Substitutions in a minibinder against ComFB

The target is the competence protein ComFB from Piscirickettsiaceae.

Target sequence: MSDLESVHNFYEKKVFDEINDNYLKSGLTENQLADMACIALNRIPPKYIRYDIDMSFYMSGQEHHEVEERVKQAVKKAYKKIKKLDDVEE

Starting binder sequence: SEEVRELLEKGYGLEFELEDILEDVRSKKEAGRMSAKERRRVEGNLKRAREILEEFKEEVARVIPPSSPEYEIAEEIIARIEELIDEIEALLQ

Co-folded model of the target and the binder:
């Protein structure tokens, strides 16, 4: 079962890192940041892998840039959605 | 030259990911927050990194002339990757 334990969505850490790096001072609560991560991940087709190290070695530089942009845009759109809902509730 | 440049970029990709793993392991160990599952995941990535490193070495031997300056760069990348793997393994002890 250790082999199945390694299986994960490649984008999880990337979304979490983008939020932690760029959105912690946005004024959102921890619950809203978690909701934002869910929204962002649901906008990105999942890529299930066993080892992140494979992606770092086998993806081209262009593919790396496309992944970064995909994550940034998904998180940005998720943020806008959360902010829109926050404004309505207040 | 294009093939050589692309190969060196693959080596740097492996190196940079290992540097990220090292920083993450250091941070979690300092905080006392490294779970058994996280430890096993790092160990799996290190085993995989050693396999990929062997593939990288084979590609370097095939693609890059030993007399070229790029060969020395590749050897430095290999040495750094080996150091990173050893350091991460030591932290997991």
């Amino acid at each position: 079962m250790s082999d199945l334990e390694s299986v994960h969505n490649f984008y999880e850490k990337k979304v979490f890192d983008e939020i932690n790096d760029n959105y912690l001072k946005s004024g959102l609560t921890e619950n809203q940041l978690a909701d934002m991560a869910c929204i962002a991940l649901n906008r990105i087709p999942p890529k299930y892998i066993r080892y992140d190290i494979d992606m770092s070695f086998y993806m081209s530089g262009q593919e790396h840039h496309e992944v970064e942009e995909r994550v940034k845009q998904a998180v940005k759109k998720a943020y806008k959605k959360i902010k829109k809902l926050d404004d309505v509730e207040e | 030259s294009e093939e050589v440049r692309e190969l060196l970029e693959k080596g740097y990709g492996l190196e940079f990911e290992l540097e990220d793993i090292l920083e993450d392991v250091r941070s979690k160990k300092e905080a006392g927050r490294m779970s058994a599952k996280e430890r096993r995941r790092v160990e799996g990535n290190l085993k995989r990194a050693r396999e990929i490193l062997e593939e990288f070495k084979e590609e370097v031997a095939r693609v890059i002339p030993p007399s070229s300056p790029e060969y020395e760069i590749a050897e430095e990348i290999i040495a750094r990757i080996e150091e990173l793997i050893d350091e991460i393994e030591a932290l997991l002890q």

Every structure and outcome here is computed, and none is measured.

Q: Binder R48 lies against target Y51, I53 and D54 and forms a salt bridge with D54, while binder I52 touches target I53 and F57. What follows from R to I at position 48 with I to N at position 52, both in helix 2?

A: The pair is predicted to destabilize the complex greatly, so the starting design remains the current lead. No reliable bound arrangement emerges. Losing a charge pair and putting a polar amide against hydrophobic side chains could both contribute.

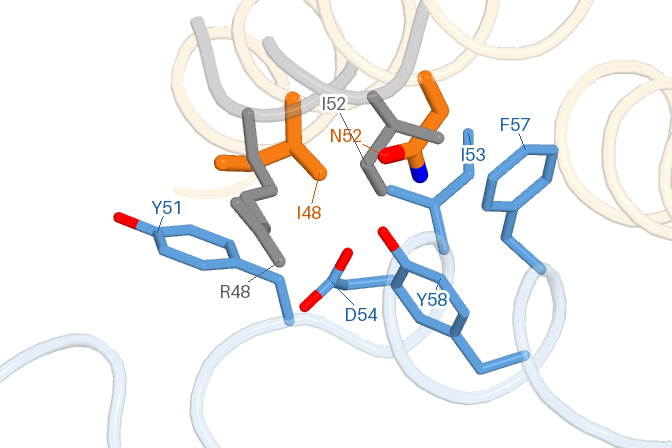
R to I at position 48 and I to N at position 52, with old side chains gray, new ones orange, and target Y51, I53, D54, F57 and Y58 blue. Only one of the repeated predictions is pictured each time, with dashes for its possible hydrogen bonds; the text counts only contacts that most of the models share.

Q: Binder K10, in helix 1, rests on target F57, and binder R40, in helix 2, pairs with target E5. What about K to R at position 10 with R to W at position 40?

A: Predicted stability is essentially unchanged, and the lead stays. R10 still meets target F57, while W40 spreads over target M1, S2, D3, E5 and S6. That new surface may simply offset the lost salt bridge.

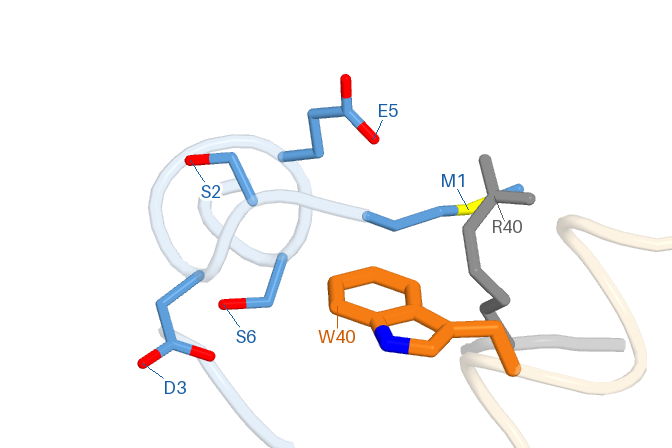
R to W at position 40, with target M1, S2, D3, E5 and S6.

Q: In helix 1, binder K10 touches target F57, and binder L14 covers target I53 and F57. How does K to E at position 10 with L to Q at position 14 fare?

A: This mutant is predicted to destabilize the complex and is dropped. E10 only grazes the target, Q14 moves to target S56, and binder E17 loses its hydrogen bond to that serine. The polar replacements probably cover the hydrophobic patch less well, though their effects cannot be separated.

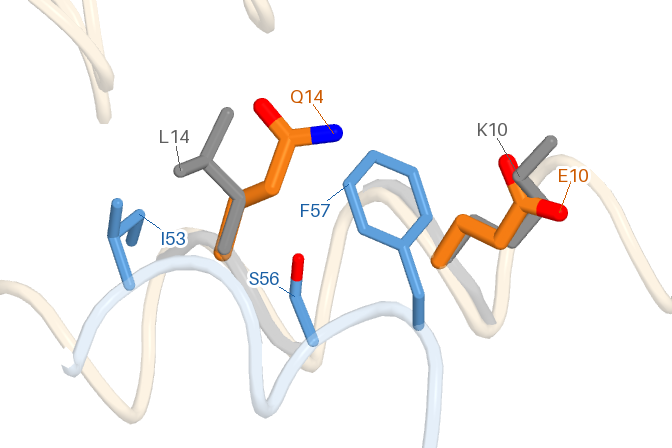
L to Q at position 14 and K to E at position 10, with target I53, S56 and F57 and the old binder overlaid on the new pose.

Q: Binder A49, in helix 2, sits against target I53. What does A to L at position 49 do?

A: A large destabilization is predicted, so alanine stays. Leucine still touches target I53, but binder L18 and R48 lose contact with it, and binder N45 loses its hydrogen bond to the I53 backbone. The larger side chain seems to wedge apart a snug fit.

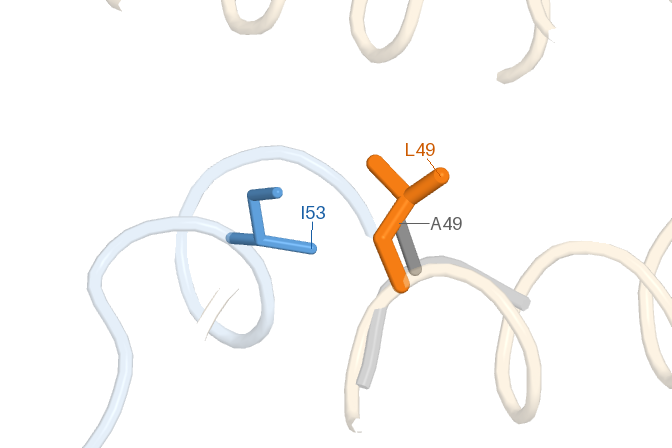
A to L at position 49, with target I53.

Q: Binder R40 forms a salt bridge with target E5, and binder F56, further along helix 2, contacts target F57. What comes of R to Q at position 40 with F to W at position 56?

A: Together they are predicted to destabilize the complex, and neither is kept. Q40 trades the salt bridge for contact with target M1. W56 stays on target F57, but binder L14 leaves that ring. The missing charge, crowding by tryptophan, or both may be responsible.

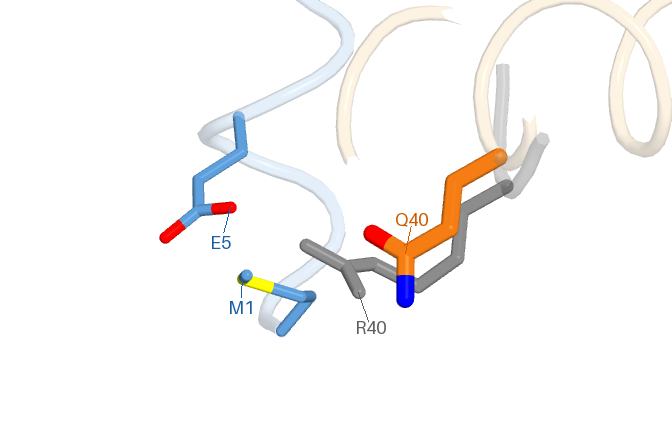
R to Q at position 40, with target M1 and E5.

Q: Binder L18 reaches target I53 from helix 1. How does the complex respond to L to M at position 18?

A: The substitution is predicted to destabilize it, and leucine is retained. Methionine only brushes target I53, which also loses its contact with binder A49 and its backbone hydrogen bond with binder N45. Leucine's branched shape may brace this cluster better than a flexible, unbranched chain.

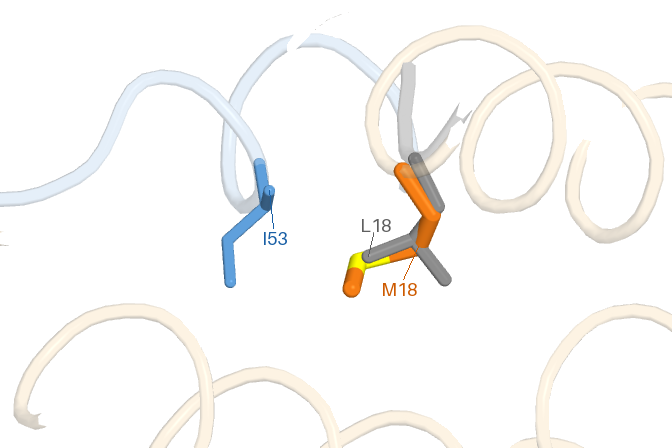
L to M at position 18, with target I53.

Q: In helix 2, binder K37 grazes target E5, while binder R48 contacts target Y51 and I53 and pairs with target D54. What happens with K to R at position 37 and R to M at position 48?

A: The prediction is a far less stable complex, and the lead is unchanged. The binder finds no dependable placement. Both mutants that remove R48 behave this way, suggesting that its charge matters, although each carries a second substitution.

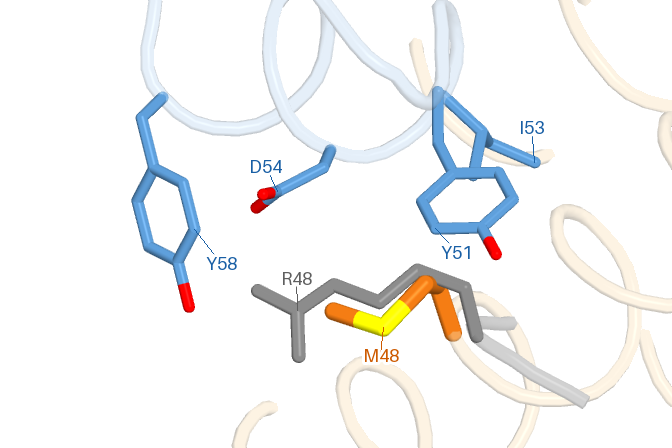
R to M at position 48, with target Y51, I53, D54 and Y58.

Q: Binder G11, in helix 1, makes only faint contact with target F57. What is the effect of G to Y at position 11?

A: It is predicted to destabilize the complex severely and is set aside. Tyrosine does reach target F57, but binder E17 loses its contact with target I53 and its hydrogen bond to target S56. A ring here probably displaces the helix.

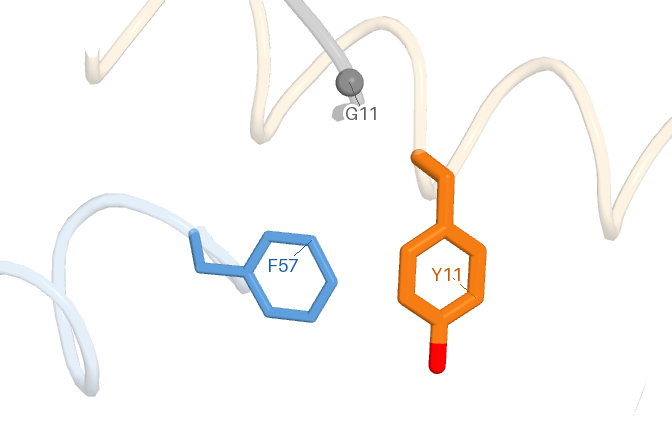
G to Y at position 11, with target F57.

Q: Binder G13, also in helix 1, makes only faint contact with target S56. What is the effect of G to F at position 13?

A: It is predicted to stabilize the complex, and this mutant becomes the current lead. F13 lies against target G61 and H64. Binder D20 gains a salt bridge with target K13, though it also nears target D17, and binder N45 adds contact with target I53. Binder R48 nestles less closely against target D54. The target's glycine likely leaves room for a ring, and replacing the binder's glycine may also steady the helix.

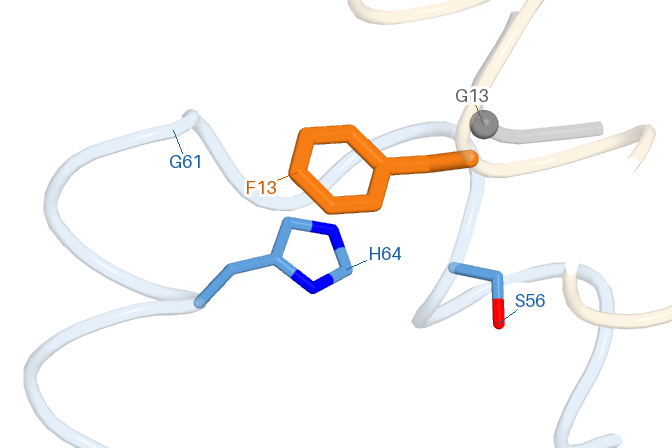
G to F at position 13, with target S56, G61 and H64.

Q: Binder F13 now covers target G61 and H64, while binder N45, in helix 2, touches target Y51 and I53 and hydrogen bonds to the target backbone at D52 and I53. What about F to N at position 13 with N to L at position 45?

A: The pair is predicted to destabilize the complex sharply and is discarded. N13 reaches only target S56, L45 keeps the packing without the hydrogen bonds, and binder D20 loses its salt bridge. The missing ring and the missing polar bonds are both plausible causes.

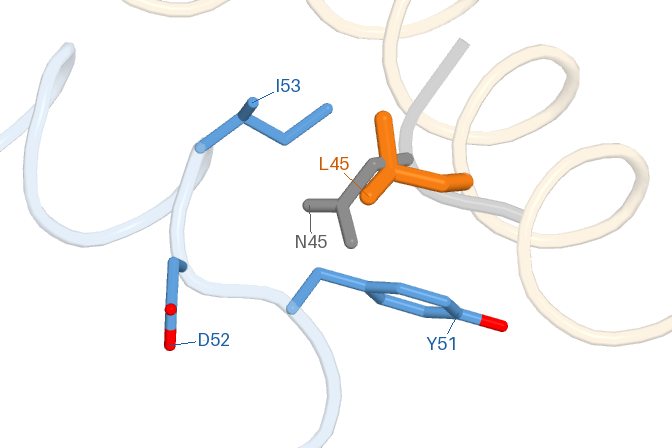
N to L at position 45, with target Y51, D52 and I53.

Q: Binder E17, in helix 1, touches target I53, hydrogen bonds to target S56, and sits near the like charge of target D52. How does E to Y at position 17 turn out?

A: Destabilization is predicted, so glutamate stays. Tyrosine contacts target D52, I53 and S56 but lacks the hydrogen bond, and binder D20 no longer pairs with target K13. Those polar links appear to outweigh any relief from charge repulsion.

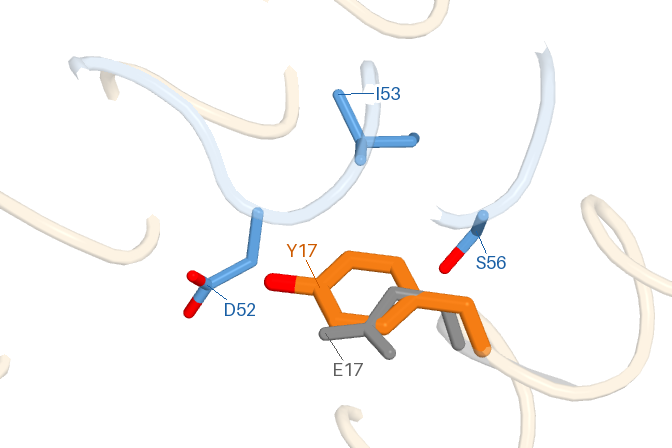
E to Y at position 17, with target D52, I53 and S56.

Q: Binder K10 and F56 meet target F57 from different helices. What results from K to L at position 10 with F to V at position 56?

A: This combination is predicted to destabilize the complex heavily, and the lead holds. The bound structure is too uncertain to read contacts from. Valine may be too short to reach target F57, but the change at position 10 could also contribute.

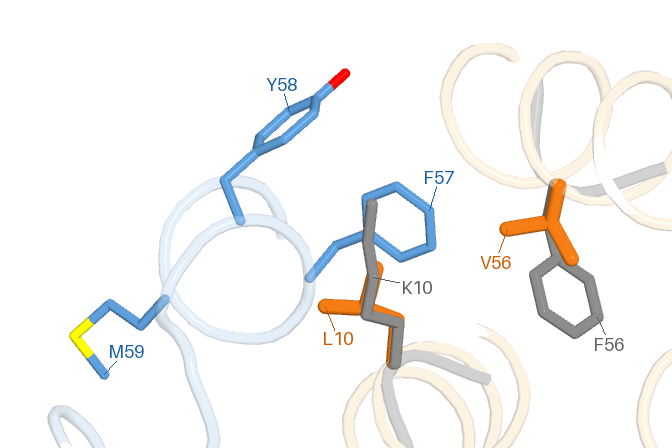
K to L at position 10 and F to V at position 56, overlaid on the earlier design's pose, with target F57, Y58 and M59.

Q: Binder N45 touches target Y51 and I53 and bonds to the target backbone at D52 and I53, while binder I52 contacts target I53, F57 and Y58. What do N to E at position 45 and I to V at position 52 bring?

A: They are predicted to stabilize the complex, and both join F13 in the current lead. E45 keeps the backbone hydrogen bonds and also presses against target D52, despite their like charges. V52 holds target I53 and F57 but releases Y58. Binder I21 now reaches target I53, and binder E55 reaches target F57. The helices may settle closer, though neither substitution can be credited alone.

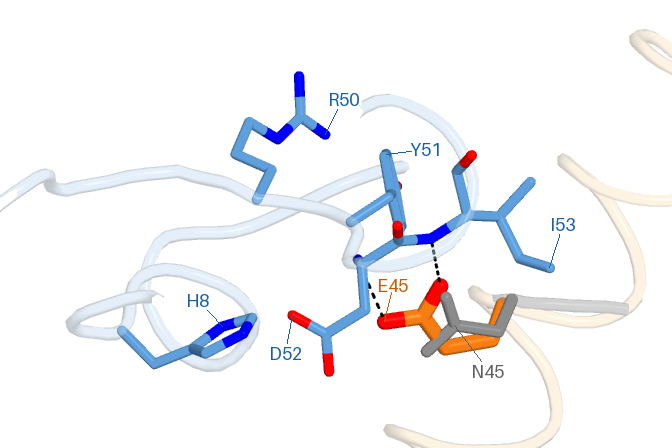
N to E at position 45, with target H8, R50, Y51, D52 and I53.

Q: Binder D24, in helix 1, forms a salt bridge with target K13. What follows from D to E at position 24?

A: Predicted stability stays level, and the substitution is not adopted. E24 only skims target K13, and binder D20 loses its bridge to that lysine too. These charge pairs may contribute little, as is common for exposed salt bridges.

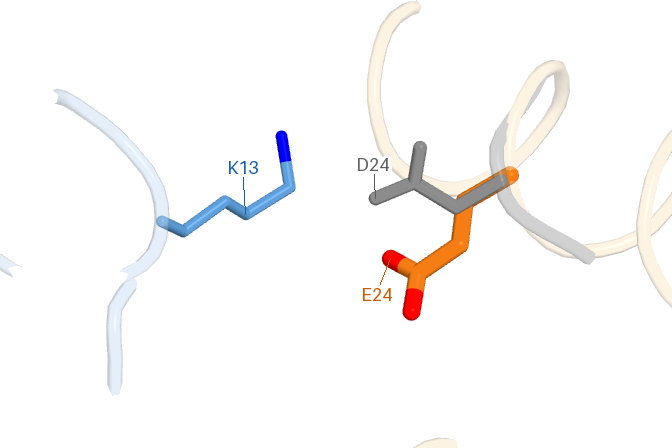
D to E at position 24, with target K13.

Q: Binder L14 rests on target I53 and F57, while binder E17 contacts target D52, I53 and S56 and hydrogen bonds to the serine. How does L to A at position 14 with E to Y at position 17 compare?

A: It is predicted to destabilize the complex greatly and is rejected. A14 scarcely reaches the target, Y17 lacks the hydrogen bond, and binder L18 slips off target I53. Y17 alone costs less in the previous lead, so shortening L14 probably adds to the damage.

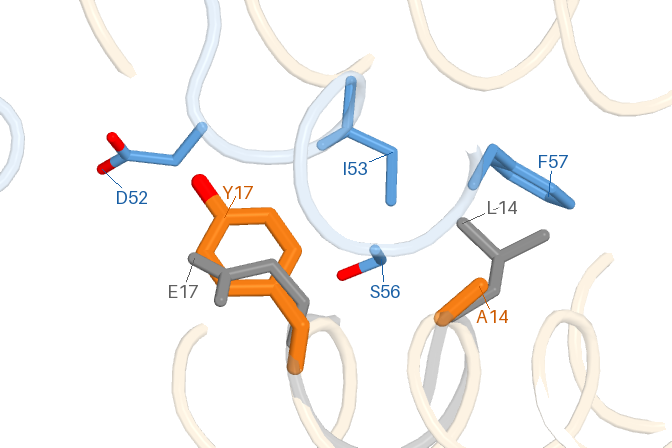
E to Y at position 17 and L to A at position 14, with target D52, I53, S56 and F57.

Q: Binder K10 touches target F57, while binder K37 has no consistent target contact in this lead. What happens with K to N at position 10 and K to L at position 37?

A: The complex is predicted to be about as stable as before, so the lead stands. N10 keeps contact with target F57 and L37 meets target E5, but binder I21 leaves target I53 and binder E55 leaves target F57. The gains and losses may cancel.

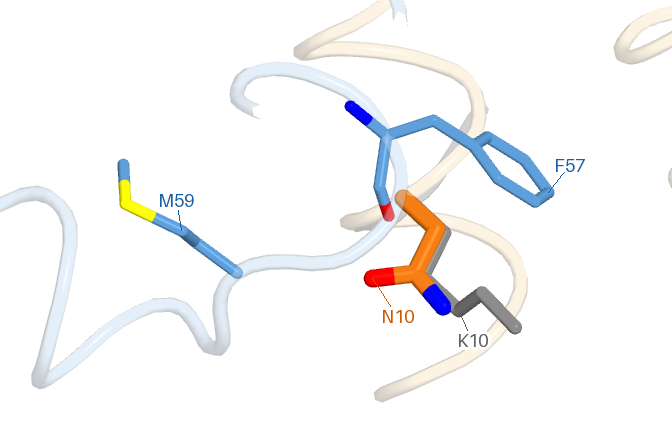
K to N at position 10, with target F57 and M59.

Q: Binder D24 pairs with target K13, and binder V42, in helix 2, makes no lasting contact with the target. What comes of D to E at position 24 with V to A at position 42?

A: No clear shift in stability is predicted, and neither is carried forward. The bridges from binder positions 20 and 24 to target K13 disappear again. A42 remains off the interface, which likely explains why it is tolerated.

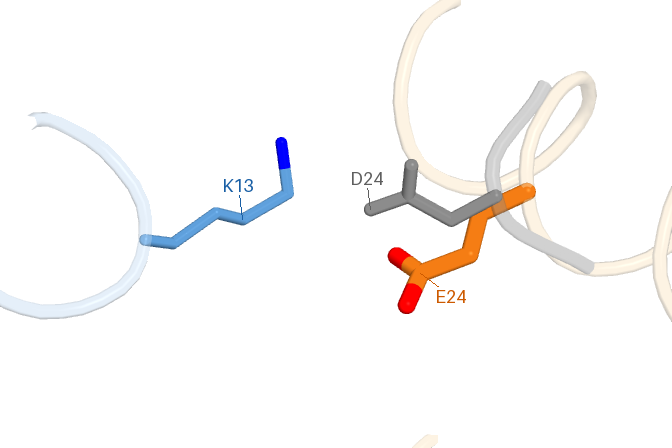
D to E at position 24, beside target K13.

Q: Binder E15, in helix 1, has no regular partner on the target, while binder D24 pairs with target K13. What about E to K at position 15 with D to E at position 24?

A: The predicted effect is neutral, leaving the lead in place. K15 stays clear of the target, the bridges to target K13 are lost, and binder F13 leaves target G61 while keeping H64. The contacts do not explain why these losses cost so little.

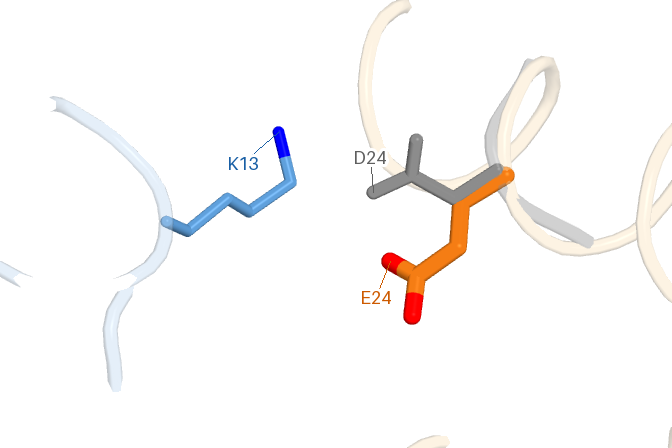
D to E at position 24, shown with target K13.

The best design overall carries G to F at position 13, N to E at position 45 and I to V at position 52. It is predicted to form a far more stable complex than the starting binder, with a confidently modelled interface.

Final binder sequence: SEEVRELLEKGYFLEFELEDILEDVRSKKEAGRMSAKERRRVEGELKRAREVLEEFKEEVARVIPPSSPEYEIAEEIIARIEELIDEIEALLQ

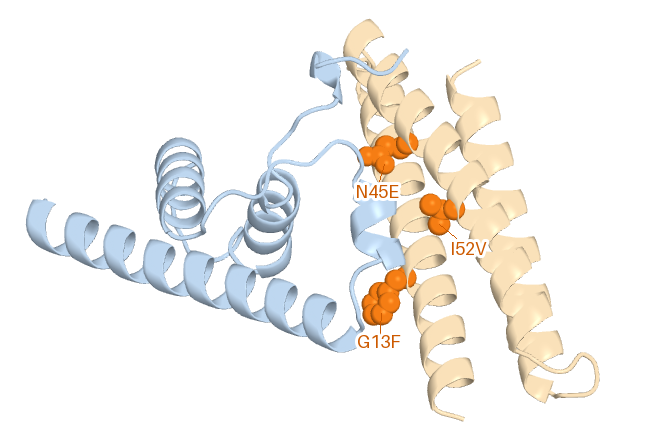
The whole final complex, with the target pale blue, the binder pale orange, and side chains that differ from the start as orange spheres.

The predictions favor a binder that closely surrounds target I53 and F57 with hydrophobic side chains of fitting size. On the binder, that means leucines at positions 14 and 18, isoleucine at 21, a small alanine at 49, valine at 52 and phenylalanine at 56. An aromatic ring at binder position 13 extends the interface to target G61 and H64.

Around that core, they favor polar partners: binder E17 for target S56, binder E45 (tested only alongside V52) for the target backbone at D52 and I53, and binder R48 for target D54. Binder E55 also bonds to target Y58, though it is never varied. Binder positions 10, 15, 24, 37, 40 and 42 each tolerate some change without predicted gain.

The predictions argue against bulk at binder positions 11 and 49, methionine at 18 and tyrosine at 17. Less certainly, since the evidence comes from paired substitutions, they also disfavor polar residues at 14 or 52, a smaller side chain at 14, valine or tryptophan at 56, and hydrophobic replacements at 45 or 48.